A nanobody against the ATPase subunit of a bacterial lipoprotein exporter

The target is the ATPase subunit of a bacterial ABC-type lipoprotein export system, shown here in whole or in part: MIFQQFNLIPSLDVGSNISFHARLAGRFDPVWEKSLVEALGIGELLARYPEQLSGGQQQRVAIGRTLAARPPLILADEPTGNLDEATADIVIDIMLRLTKSAQITLLLVTHSSRLAVKLDRRIALSGGKVSQ

The starting binder is a nanobody of 117 residues: QVQLQESGGGLVQPGGSLRLSCAASGFTISTRFLRWYRQAPGEEREFVAFILGDGSLTNYADSVKGRFTISRDNGKNTLYLQMNSLKPEDTAVYFCVASSPRRPGSWGQGTQVTVSS

Backbone model:
């Protein structure tokens, strides 16, 4: 599953955004979704719409949407590329903790060595080839 | 047998403090989503606080932010809620909940907190 930090559906509230992919895939689990909402601290936002959220809140909703489907693998390409360092650290830490707790594999692609060291394994690429 | 046992409730004056404990047996809290809920008479259960079992992530209901602190001690297999600056609105039965991401939660029996002058 690909993590998308944007592309929340503006016409859906937060709760409907979170369940959207899981419902389409036939993988919706209300017990798991409730656990995610509480872990992400967005329970009081469920009836709001994306335009009413801060950037950090939107990121937490996007994490929830991705994890609610319970994919075996998440691909995240520069998932914090438009965030400041402090916010990026918070988002990455939440993703790492929740994916580990849910036994989901996370593949993170980033130019930031600071973020890369937070993961279990790192693979460096140079010229499209593995260098480290 | 999986069990959660709350303690530390009681009667306090407004502005006072209490520390609730939730002792777990039959499972290890470090692998669980850990939460406190509360229920006032005639109301539905309300989320209070969340901590991931390794302590790395916490969240609070807006009504308690800055006043309550959730924590745990994995060595004692115990979840805590430190409640400061208590208000009459905090009067409720407080429940601890421990669950894994893919399993239903286990609930304690609750401990009464009463804030009254």

The site combines a helical stretch of the target from Val31 to Ala39, another from Arg97 to Ala102, and nearby loop residues including Asp29, Arg70 and Gln103. The nanobody meets it with all three binding loops, CDR1 to CDR3, and some framework. Numbering is sequential along each chain, without an antibody scheme. All structures and binding outcomes here are computed, and none is measured. Each variant is built on and compared with the best design so far, called the template.

It seems from the predictions that S30Y and R35L, placed together in CDR1 of the starting design, are highly favorable to binding. Position 30 has no stable target contact as either serine or tyrosine. Binder Arg35 forms a salt bridge with target Glu38, whereas leucine packs against both Glu38 and target Ser35. Binder Tyr37 loses its hydrogen bond to Glu38, but binder Phe33 gains target Leu36 and Ser101, and the backbone of binder Pro101 now bonds to target Arg70. A compact nonpolar side chain may seat the helix better, although the two substitutions are not tested separately. Both enter the template.

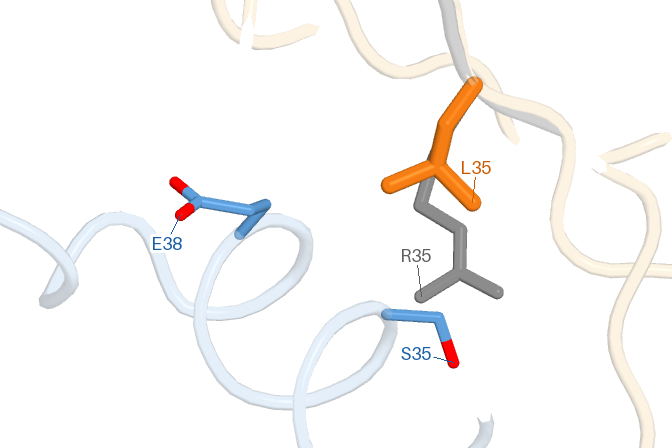
R35L beside target Ser35 and Glu38, with the old binder laid onto the new pose, the old side chain gray, the new one orange and target residues blue. Each close-up shows one of several predicted models, with close polar atoms joined by dashes; the text goes by what most predictions agree on, which may be fewer bonds.

The P101Q variant, altered in CDR3, is set against the template, and its predicted binding is indistinguishable. Proline packs on target Trp32, Arg70, Ala102 and Ile104. Glutamine keeps all but Ala102, preserves the backbone bond to Arg70 and adds a hydrogen bond to the backbone of target Pro71. Gains and losses here and elsewhere apparently balance, and proline stays.

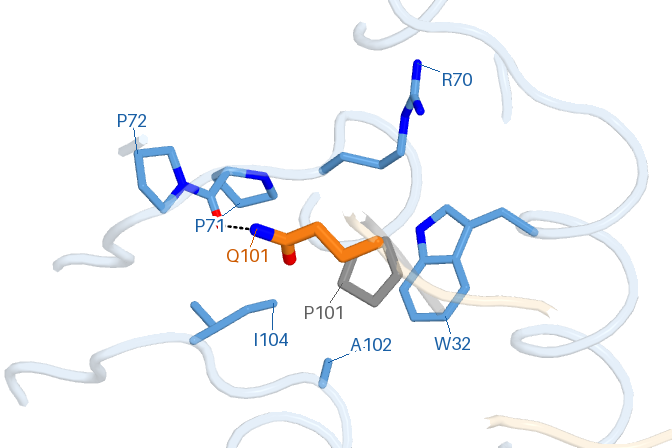
P101Q among target Trp32, Arg70, Pro71, Ala102 and Ile104.

With N59D in place in CDR2, predicted binding is much weaker than for the template. Asparagine hydrogen-bonds to the backbone of target Glu38 and Ala39, while the variant has no reliable docked position. Aspartate cannot donate a hydrogen bond to a backbone carbonyl and brings negative charge near Glu38, either of which could explain the loss. Asparagine is retained.

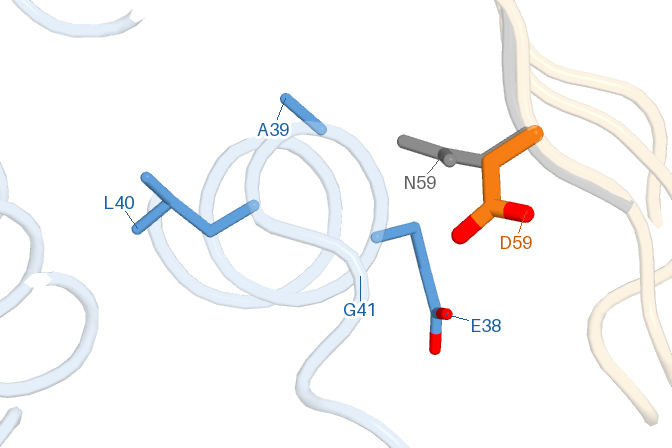
N59D near target Glu38, Ala39 and Gly41, with the variant laid onto the template's pose.

Versus the template, the variant with S99A and R103H in CDR3 is predicted to be the stronger binder. Binder Ser99 hydrogen-bonds to target Ser35, whereas alanine packs on target Val31 and Trp32, nonpolar neighbors that suit a methyl group. Binder position 103 only grazes target Asp29 before and after, and binder Arg102 regains a bond to the backbone of target Ala102 that the starting design has. The alanine offers a plausible explanation but is not isolated. Both substitutions are carried forward.

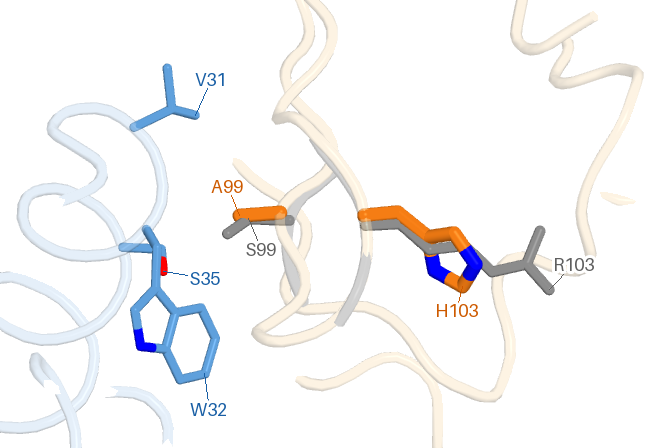
S99A and R103H, shown with target Val31, Trp32 and Ser35.

According to the structural model, A99F with S100M in CDR3 greatly decreases binding. Binder Ala99 sits against target Val31 and Trp32, and binder Ser100 only brushes Trp32. The variant cannot be placed with confidence, so its contacts are unknown. A phenyl ring may be too large for the alanine's space, though methionine could also contribute. Neither is kept.

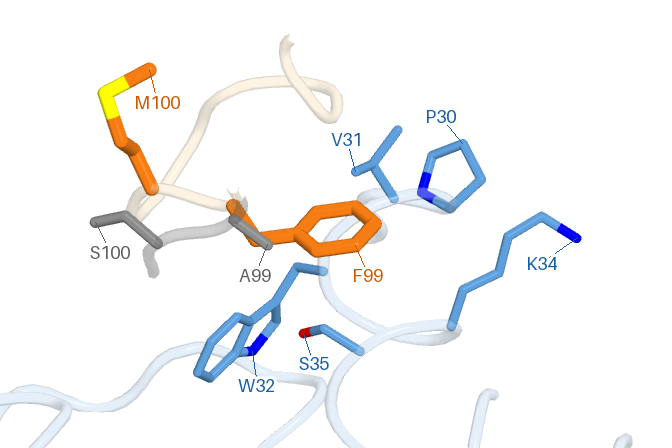
A99F and S100M near target Val31, Trp32 and Ser35, with the variant laid onto the template's pose.

It seems that L57Q in CDR2 and S100T in CDR3 are together very unfavorable to predicted binding. Binder Leu57 lies lightly against target Ala39, Arg97 and Leu98. Glutamine hydrogen-bonds to Arg97 and to the backbone of target Glu38 and Ala39, while binder position 100 stays marginal. Meanwhile binder Ser56 loses its bond to Arg97, Asn59 its bond to Ala39, and Leu35 its packing on Glu38. The new hydrogen bonds may simply displace existing ones while adding the cost of shedding water. The template stands.

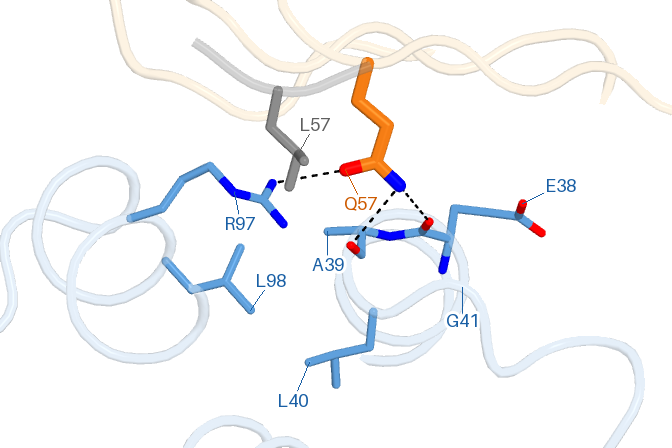
L57Q among target Glu38, Ala39, Arg97 and Leu98.

The variant with P101G and H103W in CDR3 is set against the template, and its computed binding is far inferior. Glycine gives up proline's packing on target Trp32, Arg70 and Ala102, along with the backbone bond to Arg70. Tryptophan merely grazes Arg70, as histidine does target Asp29. The binder shifts, and its Phe33 and Leu35 lose some helix contacts. Removing the side chain at 101 may cost CDR3 an anchor, although tryptophan's share is unknown. Both are dropped.

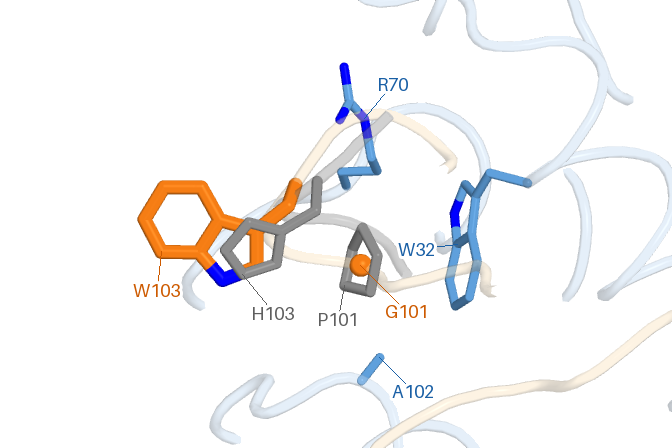
P101G and H103W, shown with target Trp32, Arg70 and Ala102.

With F33K in CDR1 and A99Y in CDR3, modelled binding is much weaker than for the template. Binder Phe33 bridges the helices, touching target Trp32, Ser35, Leu36 and Ala39 on one side and Leu98, Ser101 and Ala102 on the other. No trustworthy pose emerges for the variant. Lysine would put a charge in this largely nonpolar groove, and tyrosine could crowd target Val31 and Trp32 where alanine fits. Either might be enough, and neither is adopted.

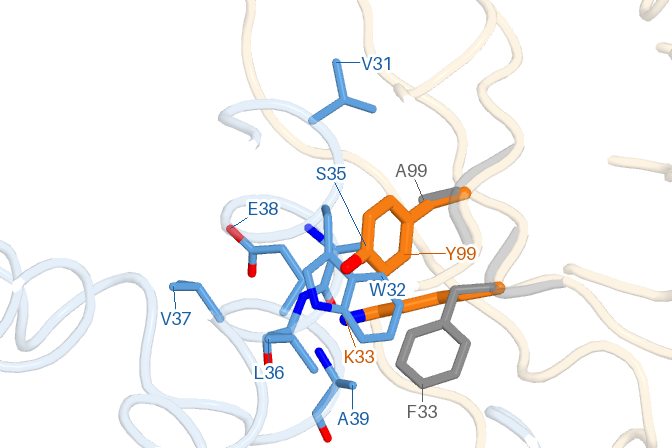
F33K and A99Y along target Val31 to Ala39, with the variant laid onto the template's pose.

Versus the template, the variant with L52Y in CDR2 and V97I in CDR3 is predicted to be by far the weaker binder. Binder Leu52 packs on target Arg97, Leu98 and Ser101, and tyrosine loses Leu98. Isoleucine turns a glancing touch on target Val31 into packing, but binder Phe33 loses target Leu36 and Ala102, and binder Ser56 its bond to Arg97. The added bulk may hold the binder slightly out of the groove. The template is unchanged.

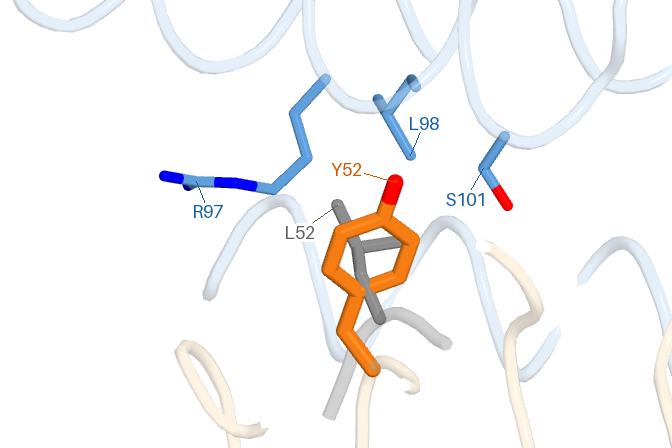
L52Y against target Arg97, Leu98 and Ser101.

According to the structural model, L35I in CDR1 with L57I in CDR2 sharply decreases binding. Isoleucine at 35 keeps target Ser35 but loses Glu38, while at 57 it firms up light contacts with target Arg97 and Leu98. Binder Ala99 loses target Val31, and binder Arg102 its bond to target Ala102. Isoleucine branches closer to the backbone than leucine, so shape may matter, though these modest changes do not fully explain so large a drop. Both leucines stay.

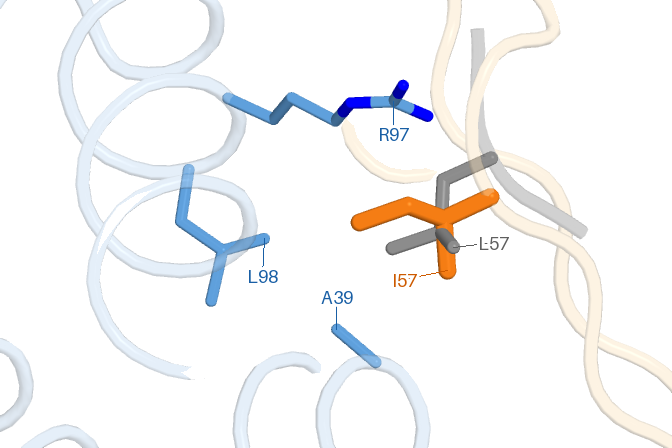
L57I beside target Ala39, Arg97 and Leu98.

It seems that P101W, placed in the template's CDR3, is strongly unfavorable to predicted binding. Tryptophan retains proline's packing partners, reaches target Pro71, Pro72 and Ile104, and hydrogen-bonds to the backbone of target Ala102. However, the backbone bond to target Arg70 disappears, and binder Phe33 and Arg102 both lose their contacts with Ala102. The large ring probably makes room at its neighbors' expense, and it is not kept.

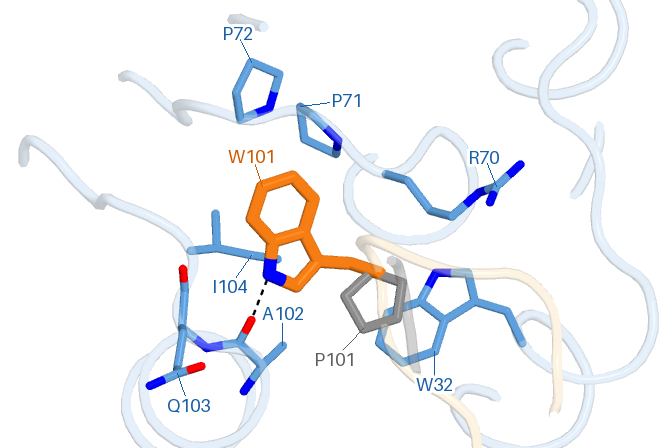
P101W among target Trp32, Arg70, Pro71, Pro72, Ala102 and Ile104.

The variant with A99L and H103K in CDR3 is set against the template, and its predicted binding is greatly inferior. Leucine packs on target Val31 and Trp32 just as alanine does, and lysine lacks even histidine's faint contact with target Asp29. The binder gains contacts with target Val31, Lys34 and Ser35, but its Phe33, Leu35 and Ser56 lose theirs with target Ala39, Glu38 and Arg97, respectively. Crowding at 99 would fit the phenylalanine and tyrosine results, though each comes with another substitution. The template is retained.

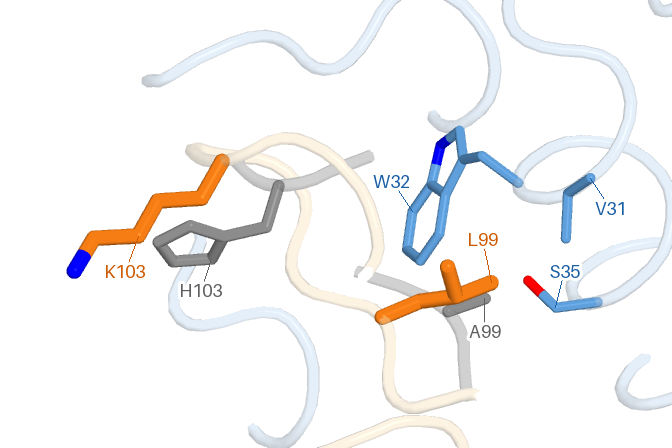
A99L and H103K, shown with target Val31, Trp32 and Ser35.

With S56E in CDR2 and S100T in CDR3, expected binding is far weaker than for the template. Binder Ser56 bonds through its backbone to target Arg97, and binder Ser100 hardly meets target Trp32. Glutamate might seem a natural partner for arginine, yet the variant finds no dependable pose. The cause is unresolved, especially since S100T also appears in an earlier poor variant. Both serines remain.

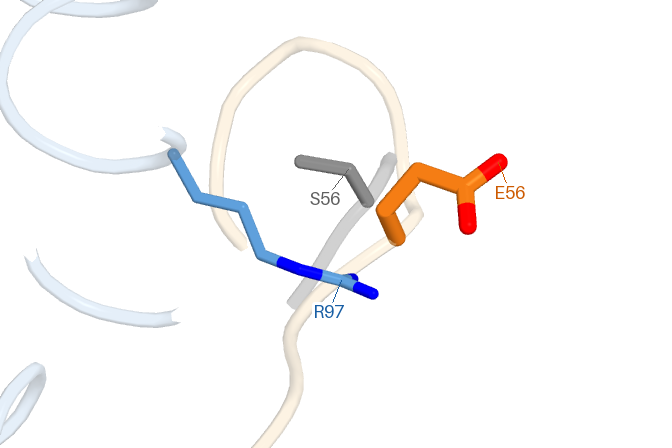
S56E near target Arg97, with the variant laid onto the template's pose.

Versus the template, the F50V variant, altered in CDR2, is predicted to be the stronger binder. Phenylalanine packs on target Glu38 and Ala39, and valine only on Glu38. Binder Asn59 loses its bond to Ala39, but binder Asp54 and Ser56 gain packing on target Ser101 and Arg97, respectively. The smaller side chain probably lets CDR2 settle toward that helix. F50V joins the template.

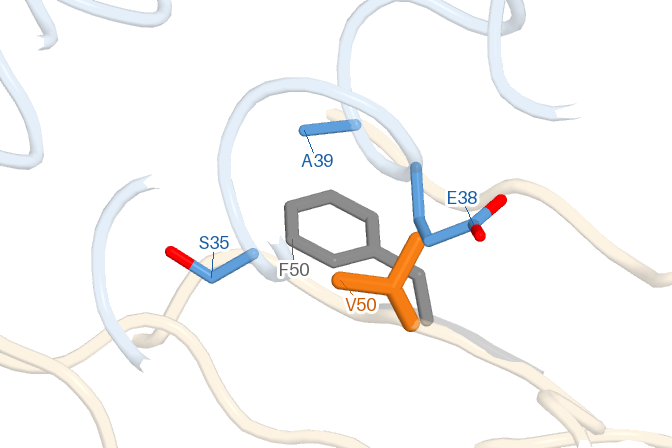
F50V beside target Ser35, Glu38 and Ala39.

According to the structural model, F33T in CDR1 with S100K in CDR3 severely decreases binding. Binder Phe33 spans both helices, binder Ser100 skims target Asp29 and Trp32, and the variant has no convincing placement. Threonine is probably too small and polar to fill the groove, though an effect of lysine cannot be excluded. Neither is carried forward.

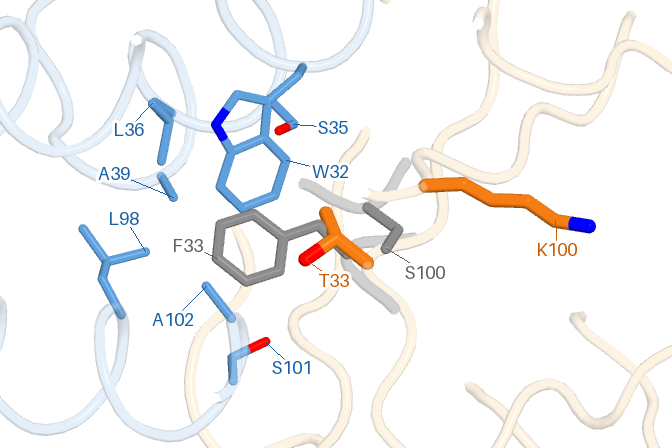
F33T and S100K, shown with target Trp32, Leu36, Ala39, Leu98 and Ala102.

It seems that T28S, placed in the template's CDR1, is inconsequential for predicted binding. Neither side chain makes a lasting target contact, so removing a methyl group probably changes little. Threonine stays.

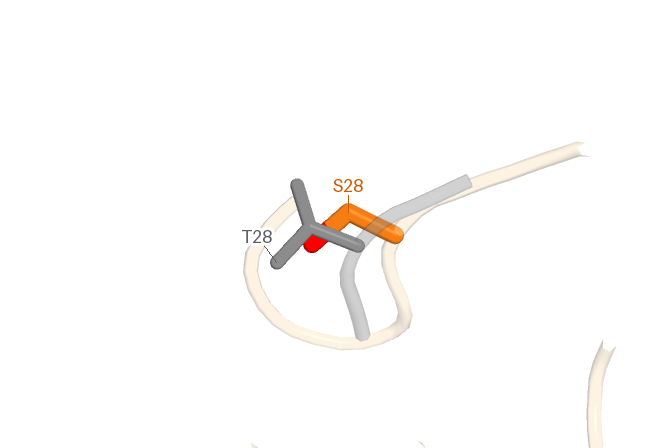
T28S, with no target residue near enough to be drawn.

The variant with D54S and S56P in CDR2 is set against the template, and its modelled binding is inferior. Serine at 54 replaces packing on target Ser101 with a hydrogen bond to it. Proline at 56 loses both the packing and the backbone bond to target Arg97, perhaps because its ring reshapes the turn. That loss may outweigh the new bond, and the pair is set aside.

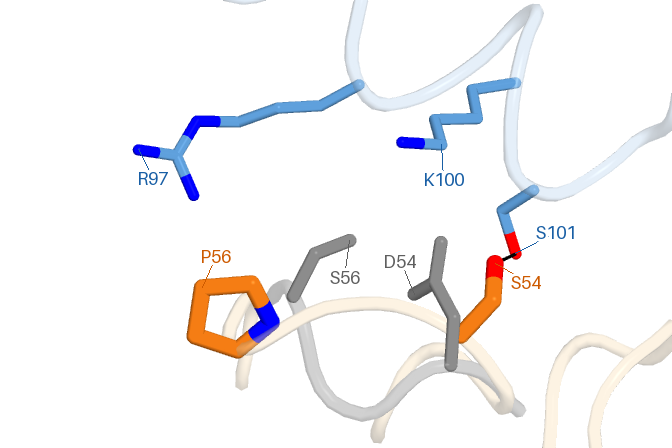
D54S and S56P beside target Arg97, Lys100 and Ser101.

With S56T in CDR2 and P101K in CDR3, predicted binding is weaker than for the template. Threonine preserves serine's contacts with target Arg97. Lysine keeps target Trp32 and Arg70, trades target Ala102 for Ile104, and bonds to the backbone of target Gln103. Binder Asp54 loses target Ser101, and binder Arg102 its bond to Ala102. Positive charge near Arg70 may be a liability, but the substitutions are not separated. Neither is kept.

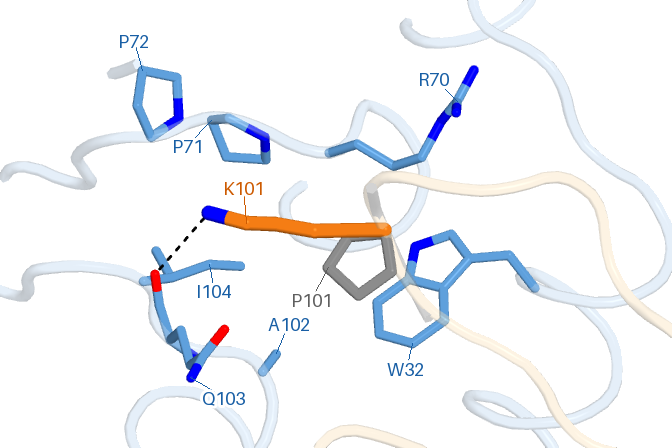
P101K among target Trp32, Arg70, Ala102, Gln103 and Ile104.

The best design overall carries S30Y, R35L, F50V, S99A and R103H. It has a confidently modelled interface and is predicted to bind far better than the start: QVQLQESGGGLVQPGGSLRLSCAASGFTIYTRFLLWYRQAPGEEREFVAVILGDGSLTNYADSVKGRFTISRDNGKNTLYLQMNSLKPEDTAVYFCVAASPRHPGSWGQGTQVTVSS

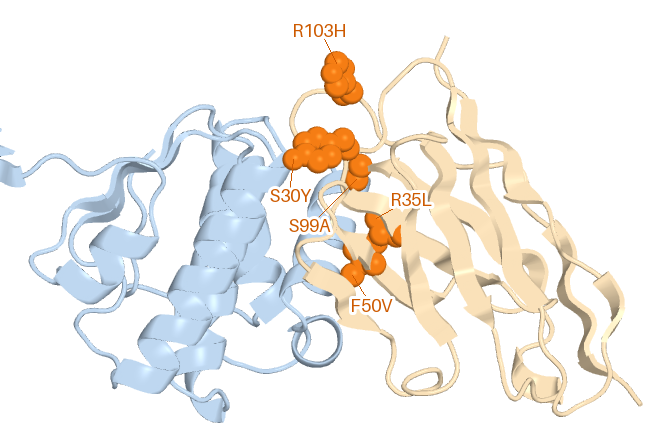
The final complex, with the target pale blue, the binder pale orange and side chains that differ from the start as orange spheres.

The predictions favor a close, mostly nonpolar fit across the two target helices. Binder Phe33 fills the groove between them, and Leu52 covers target Arg97, Leu98 and Ser101. Along the other helix, the preferred binder residues are leucine at 35 against target Ser35 and Glu38, valine at 50 against Glu38, and a small alanine at 99 against Val31 and Trp32. Binder position 101 suits proline, or about equally glutamine, packed by target Trp32 with its backbone bonded to Arg70.

Around this core, the favored hydrogen bonds involve backbone atoms: binder Asn59 to target Glu38, binder Ser56 to target Arg97, and binder Arg102 to target Ala102. A salt bridge to Glu38 appears dispensable. The predictions argue most directly against aspartate at binder position 59 and tryptophan at 101. Less certainly, because the evidence comes from paired substitutions, they disfavor polar or charged residues at 33, bulk at 52 and 99, replacing Ser56 or Leu57, and glycine or lysine at 101. On this target they reward side chains that let their neighbors sit well, even at the cost of a contact of their own.